# Mutating a minibinder against a TRUD domain-containing protein

Target sequence: MQYHLASYYLPHEKPMVMIEKVHFVDEQQCICSVEVNKQGILSPFLNEDDALPNFYAIELMAQTIGVWNGYHGMVNYQKPTLGMLLGGRAIKSTLNAFPYNSHLMIHADLVLNDAKLANFECKITINQQIVTTGKLNVYEPDECELDNLFGQQRFG

Starting binder: MKFYRILYFDEDGNELRLAENLIAVTDDSGLTYEKVDNVIKVRLLDTGEVLPFPIPKGYTATVEELQ

Co-folded model of the target and the binder:
């Protein structure tokens, strides 16, 4: 199965897109990847060692969930759906920063989807080794709530 | 429940128009935030959790409450 780049499914514009490729999406999970290097999309976020600080892991996980939401919105409703971050907890990492030249695989697995609440268990791997795990809670507003929060967007 | 988004501004003060960094806080308790280096740290007052959001080099950020 072929996917668009992650940016296709996300509402973010440069430089806020922090994940690059989509490897898999279904009803229960999403898998994305990004390279840690100065030539890629992570260049605005690298530290003085050209590594990505681990505190950005929540954003990588949240954007992977964003791809899950964007994909299913386009497939099921011909328009994007949005999630709002309610929380991220139990974030555990073996690294202070993701090294230069590493290939990050980000997994988001849906654990519970009840009404407007969704819980994802997430992990980041390098060479199939888990380097970060976390649990993210997402609020999924319906179309009426989105219209109330943002109003109708005018073309132009 | 209260809703927020993070606003980003480039060096010329132009706002990035797309804001997927959306935050929900239950029980109407709200949030606080502070900027430290290239991170905006958001404290959710309903849980006490601190969520770091990235600030790309050359940008500034703030948090806006949505109606």
């Amino acid at each position: 199965m072929q996917y668009h780049l992650a940016s296709y499914y996300l509402p973010h514009e440069k430089p806020m897109v922090m994940i690059e490729k989509v490897h898999f999406v279904d009803e229960q999970q999403c898998i994305c990847s990004v390279e840690v290097n100065k030539q890629g999309i992570l260049s605005p976020f690298l530290n003085e060692d050209d590594a990505l600080p681990n505190f950005y892991a929540i954003e990588l996980m949240a954007q992977t969930i964003g791809v899950w939401n964007g994909y299913h919105g386009m497939v099921n409703y011909q328009k994007p759906t949005l999630g709002m971050l309610l929380g991220g907890r139990a974030i555990k990492s073996t690294l202070n920063a993701f090294p230069y030249n590493s290939h990050l695989m980000i997994h988001a697995d849906l654990v519970l989807n009840d009404a407007k609440l969704a819980n994802f268990e997430c992990k980041i791997t390098i060479n199939q080794q888990i380097v970060t795990t976390g649990k993210l809670n997402v609020y999924e507003p319906d179309e009426c709530e989105l219209d109330n929060l943002f109003g109708q967007q005018r073309f132009g | 429940m209260k809703f927020y988004r993070i606003l980003y501004f480039d060096e010329d003060g132009n706002e990035l128009r797309l804001a997927e960094n959306l935050i929900a806080v239950t029980d109407d308790s709200g949030l606080t935030y502070e900027k430290v280096d290239n991170v905006i740290k958001v404290r959710l007052l309903d849980t006490g959790e601190v969520l770091p959001f990235p600030i790309p080099k050359g940008y500034t950020a703030t948090v806006e409450e949505l109606q």

All structures and effects described here are computational predictions, not measurements.

## I40->L/K57->N

Is the I40->L/K57->N mutant predicted to retain less affinity than the template (the best design so far, initially the starting binder)?

Result: Yes, it retains less. Binder position 40 makes no steady contact with either side chain. In a binder loop, N57 keeps its backbone pairing with target P44, but its other hydrogen bond moves from target L46 to P44. Binder L16 also leaves target E13. Shortening the lysine may be the cost, though neither mutation is tested alone.

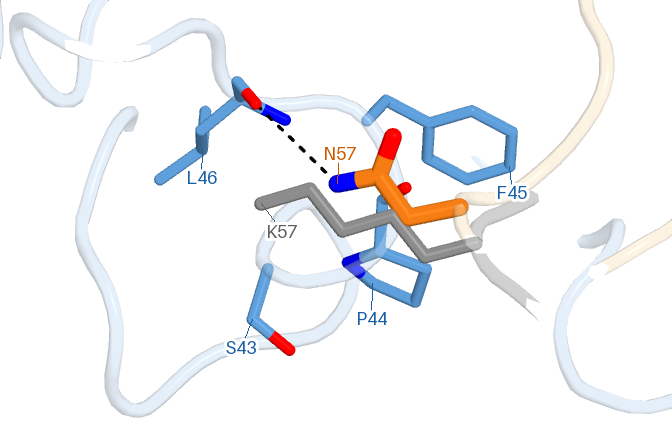
K57->N beside target P44, F45 and L46, with the old side chain gray, the new one orange and the target blue. The close-ups each come from a single predicted structure, whose polar contacts are dashed; the discussion ignores those that don't recur across predictions.

## E49->K/K57->I

Tell me whether E49->K/K57->I affects predicted binding.

Result: It seems to: binding weakens greatly. The template's E49 hydrogen-bonds to the backbone of target G88, and its K57 to that of target L46. Reversing one charge and removing the other could disrupt both sites, but the mutant cannot be placed reliably, so its contacts offer no explanation.

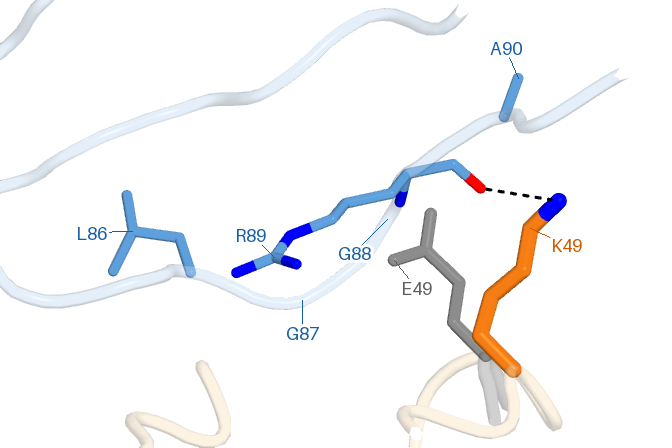
E49->K with target L86 through A90.

## E49->D/Y59->V

How does E49->D/Y59->V look for predicted binding?

Result: Unremarkable, with binding about unchanged. The shorter D49 keeps the hydrogen bond to target G88 and also rests against it, while V59 gives up the tyrosine's contact with target P15. Gains and losses elsewhere may cancel. The template stays.

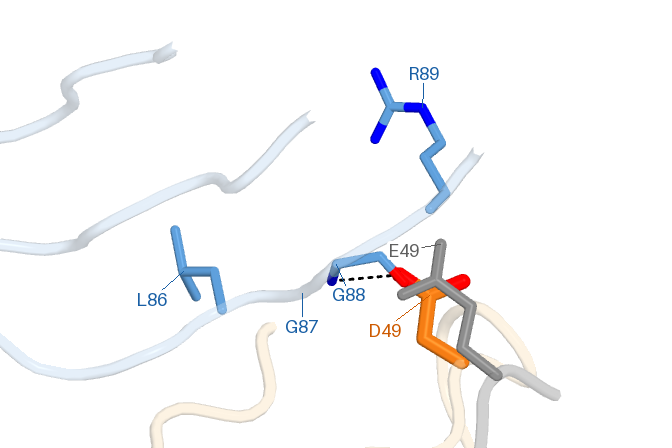
E49->D with target L86 through R89.

## N21->E/E49->D

Is the N21->E/E49->D mutant expected to retain less affinity than the template?

Result: No, it holds more, and becomes the template. Binder loop residue N21 only grazes the target, whereas E21 hydrogen-bonds to target H12, despite lying near the like-charged target E59. D49 preserves the bond to target G88. The new histidine bond plausibly helps, but the mutations are not separated.

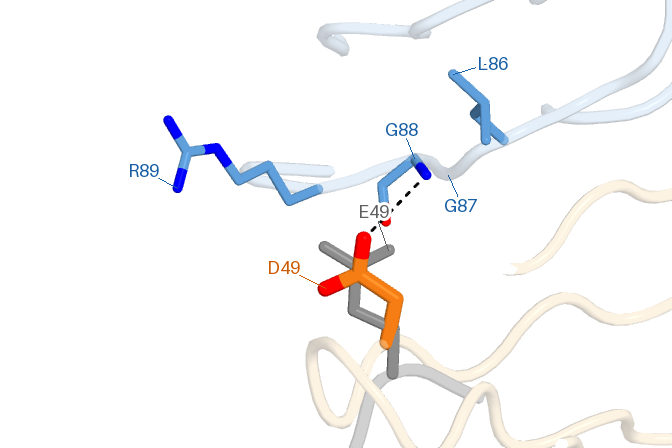
E49->D beside target G87, G88 and R89.

## E21->W

Tell me whether E21->W affects modelled binding.

Result: It seems to: binding weakens. Tryptophan lies against target H12, E59, A62 and L85 and hydrogen-bonds to E59, but loses the glutamate's bond to H12. That polar pairing is apparently worth more than a bulky ring here.

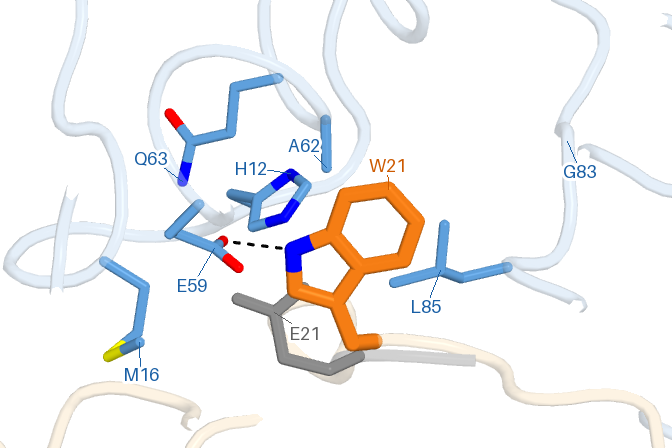
E21->W among target H12, E59, A62 and L85.

## I55->Y

How does I55->Y look for computed binding?

Result: Very poor; binding deteriorates sharply. Binder I55 only brushes target F45 and Y56, while tyrosine reaches target M16 instead. Binder N38 and V39 lose target Y56, and binder K57 loses its backbone pairing with target P44. The ring probably displaces this loop and its neighbors.

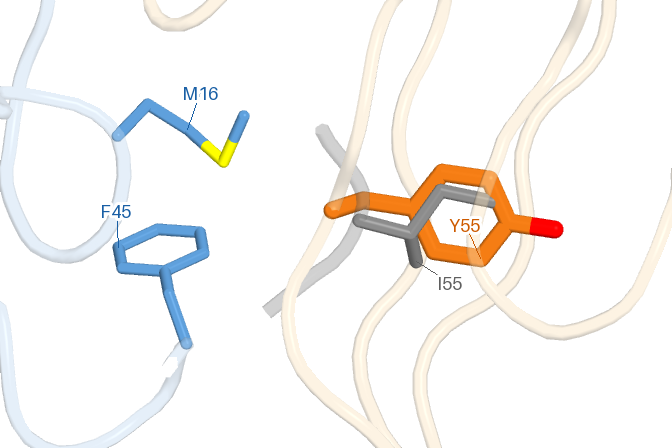
I55->Y with target M16 and F45.

## L22->W/V39->W

Does the L22->W/V39->W mutant retain less predicted affinity than the template?

Result: Yes, it retains less. On the binder's second strand, W22 keeps the leucine's contacts with target L82, M84, L85 and F150 and adds P11. On the fourth strand, W39 keeps target F55 but loses Y56. Either ring may be too large for a site that a smaller hydrophobe already suits.

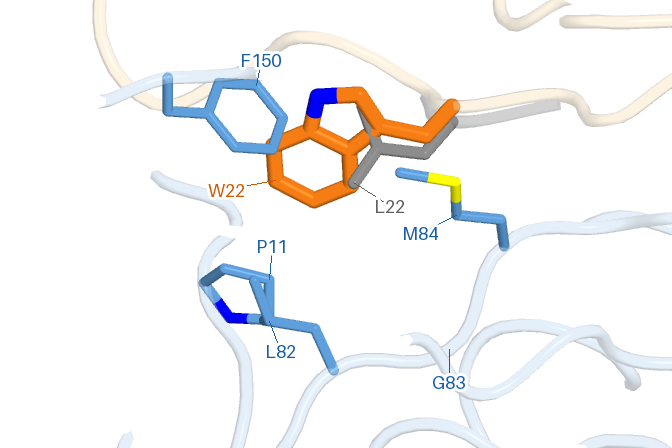
L22->W near target P11, L82, M84 and F150.

## P52->A

Tell me whether P52->A affects predicted binding.

Result: It doesn't appear to, and the template stays. Proline on the binder's fifth strand sits against the target's helical F55 and I58, which alanine scarcely reaches. That packing seems to contribute little.

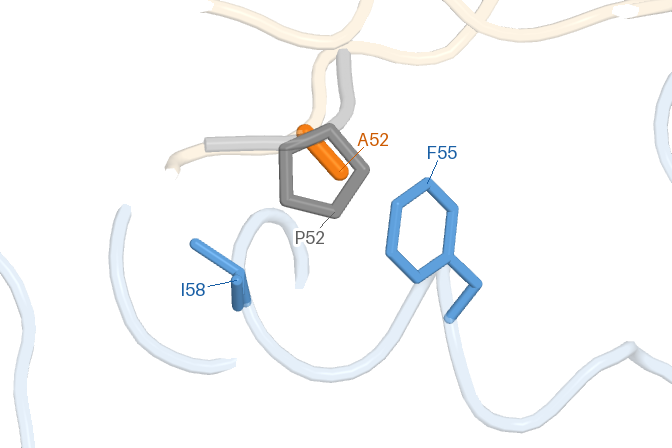
P52->A opposite target F55 and I58.

## N38->R/P52->R

How does N38->R/P52->R look for modelled binding?

Result: Promising: binding improves, and both mutations join the template. Binder R38 keeps the backbone hydrogen bond to target Y56, adds a side-chain bond to it, and lies against target F45. It also bonds to the backbone of target P44, F45 and L46, as suits a long hydrogen-bond donor facing a loop. R52 keeps target F55 but not I58. Either arginine could supply the gain.

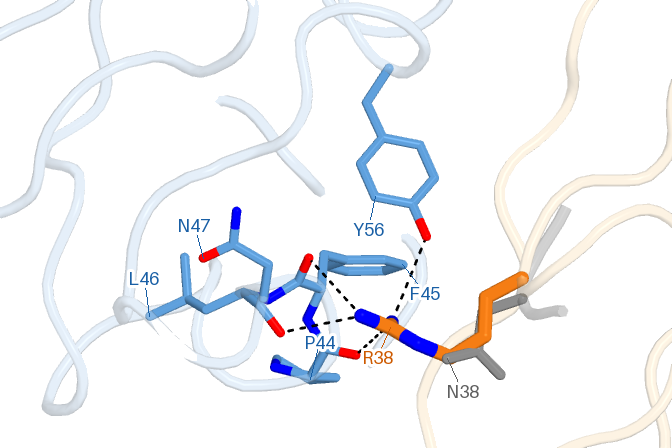
N38->R with target P44 through N47 and Y56.

## A24->L

Is the A24->L mutant predicted to retain less affinity than the template?

Result: Yes, far less. Binder A24 tucks against target M84 and Y139 and pairs backbones with target L85. Leucine loses this fit, and binder I23 takes up pairing with L85, while binder E21 loses target H12 and L22 loses target M84. The larger side chain appears to push the strand out of register.

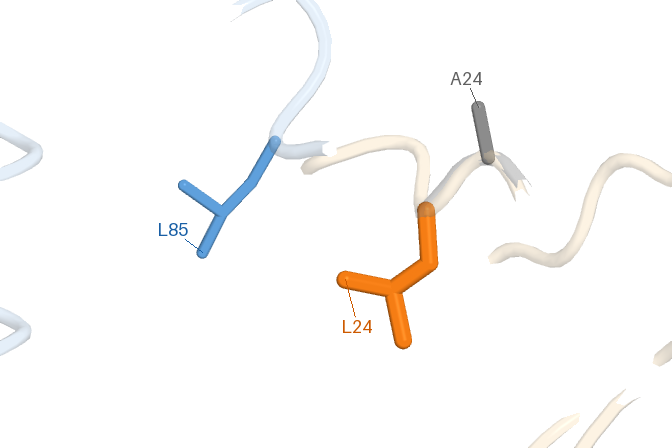
A24->L near target L85, with the old binder laid onto the new pose.

## E20->P

Tell me whether E20->P affects computed binding.

Result: It seems to: binding improves, and the mutation is carried forward. Binder E20 hardly meets target H12 and F150, but proline nestles among target P11, H12, L82 and F155. Binder L16 also gains target M16. A compact nonpolar ring likely suits this mostly hydrophobic patch and may stiffen the binder's loop.

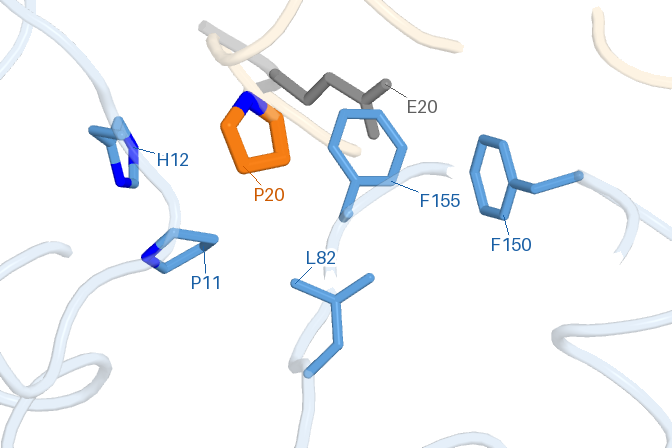
E20->P among target P11, H12, L82, F150 and F155.

## R38->M/Q67->H

How does R38->M/Q67->H look for predicted binding?

Result: Unremarkable, with binding about unchanged, so the template stays. M38 loses the arginine's contacts with target P44, F45 and L46 but keeps the backbone bond to target Y56. At the binder's terminus, H67 skims target N148 and L149, just as glutamine does. The arginine's loop contacts may matter less than they appear to.

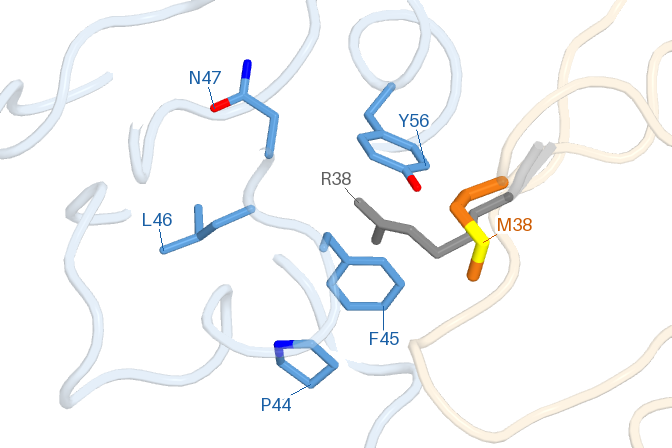
R38->M beside target P44 through N47 and Y56.

## L44->R

Is the L44->R mutant expected to retain less affinity than the template?

Result: Yes, much less. L44, on the binder's fourth strand, lightly touches target L86 and G87. Arginine rests on L86 and bonds to its backbone, but binder D49 loses target G88 and binder P20 loses target L82. The leucine may support the binder's own shape in a way that a charged residue cannot.

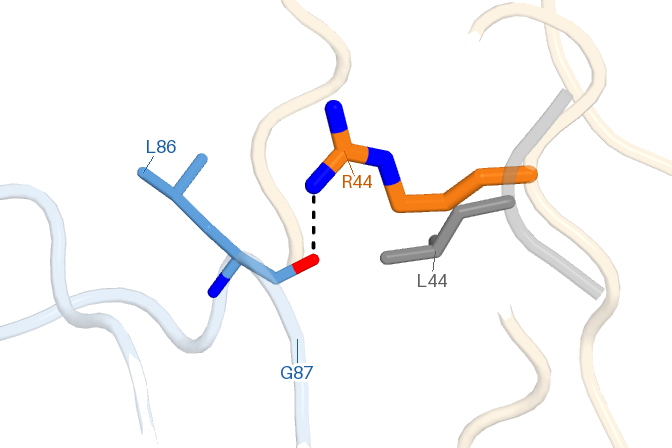
L44->R with target L86 and G87.

## F3->D/L16->V

Tell me whether F3->D/L16->V affects modelled binding.

Result: It seems to: binding weakens greatly. F3, on the binder's first strand, covers target M84, Y139 and L149, and binder L16 lies against target E13, P15 and M16. Neither replacement holds a steady contact. Binder M1 also loses target Y139, and E21 loses target H12. Lost hydrophobic packing at either site, or both, is the likely cause.

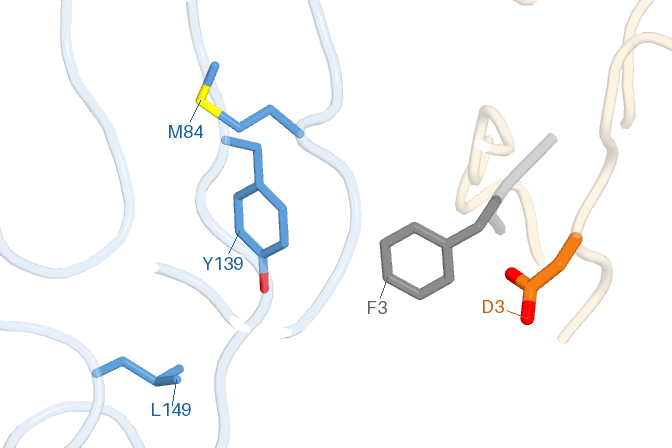
F3->D with target M84, Y139 and L149.

## V25->W/L44->S

How does V25->W/L44->S look for computed binding?

Result: Very poor; binding drops steeply. Binder W25 only grazes target L86, as valine does, and S44 makes no steady contact. As with L44->R, binder D49 loses target G88 and P20 loses target L82; here R52 also leaves target F55. This again suggests a supporting role for the leucine, though the tryptophan may share the blame.

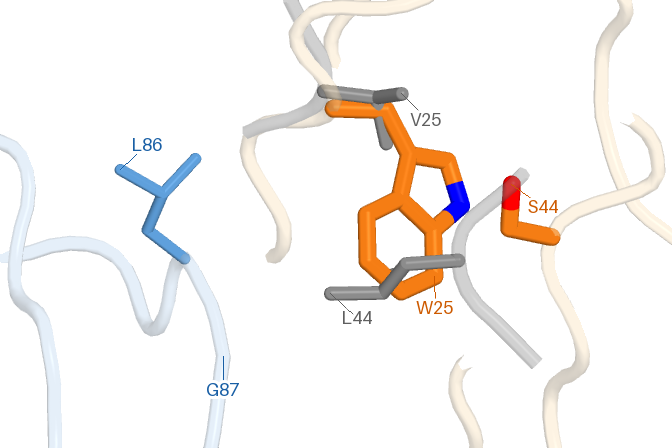
V25->W/L44->S near target L86 and G87.

## L22->E/R38->Q

Does the L22->E/R38->Q mutant retain less predicted affinity than the template?

Result: Yes, it retains less. Binder E22 forms a salt bridge with target R154 and keeps target M84, L85 and F150, but both it and binder P20 lose target L82. Q38 keeps its bonds to target P44 and Y56 but loses F45 and L46. Since the mutant carrying M38 tolerates similar losses, the charge at hydrophobic position 22 is the likelier cost.

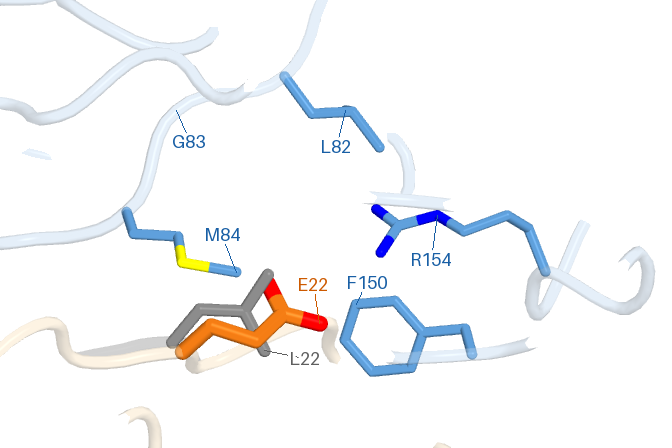
L22->E among target L82, M84, F150 and R154.

## The best design

The best design carries E20->P/N21->E/N38->R/E49->D/P52->R. It has a confidently modelled interface and is predicted to bind far better than the starting binder.

Its sequence: MKFYRILYFDEDGNELRLAPELIAVTDDSGLTYEKVDRVIKVRLLDTGDVLRFPIPKGYTATVEELQ

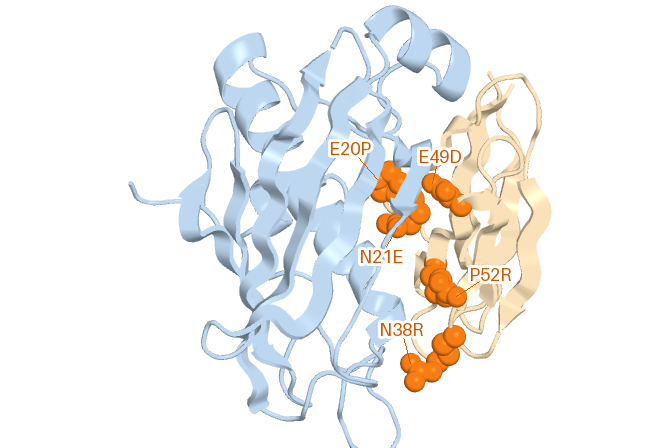
The final complex, with the target pale blue, the binder pale orange and the side chains that differ from the start as orange spheres.

## What this target wants

The predictions favor a binder strand paired with target L85, with leucine at binder position 22 and a small alanine at 24. They favor hydrophobic cover from binder F3 on target M84, Y139 and L149, from L16 on the target's E13 to M16 loop, and from P20 near target L82 and F155. Binder V39, L51, F53, P54 and P56 also pack against the target in the best design, though none is tested alone.

The favored polar contacts are binder E21 to target H12, an acid at binder 49 to target G88, and binder K57 to the target's P44 to L46 loop. Binder positions 38 and 52 seem more tolerant.

The predictions disfavor added bulk at binder 21, 24 and 55, polar replacements for L44 and, less certainly, tryptophan at 22 or 39 and acids at 3 or 22. A new contact is not expected to help if it displaces those around it.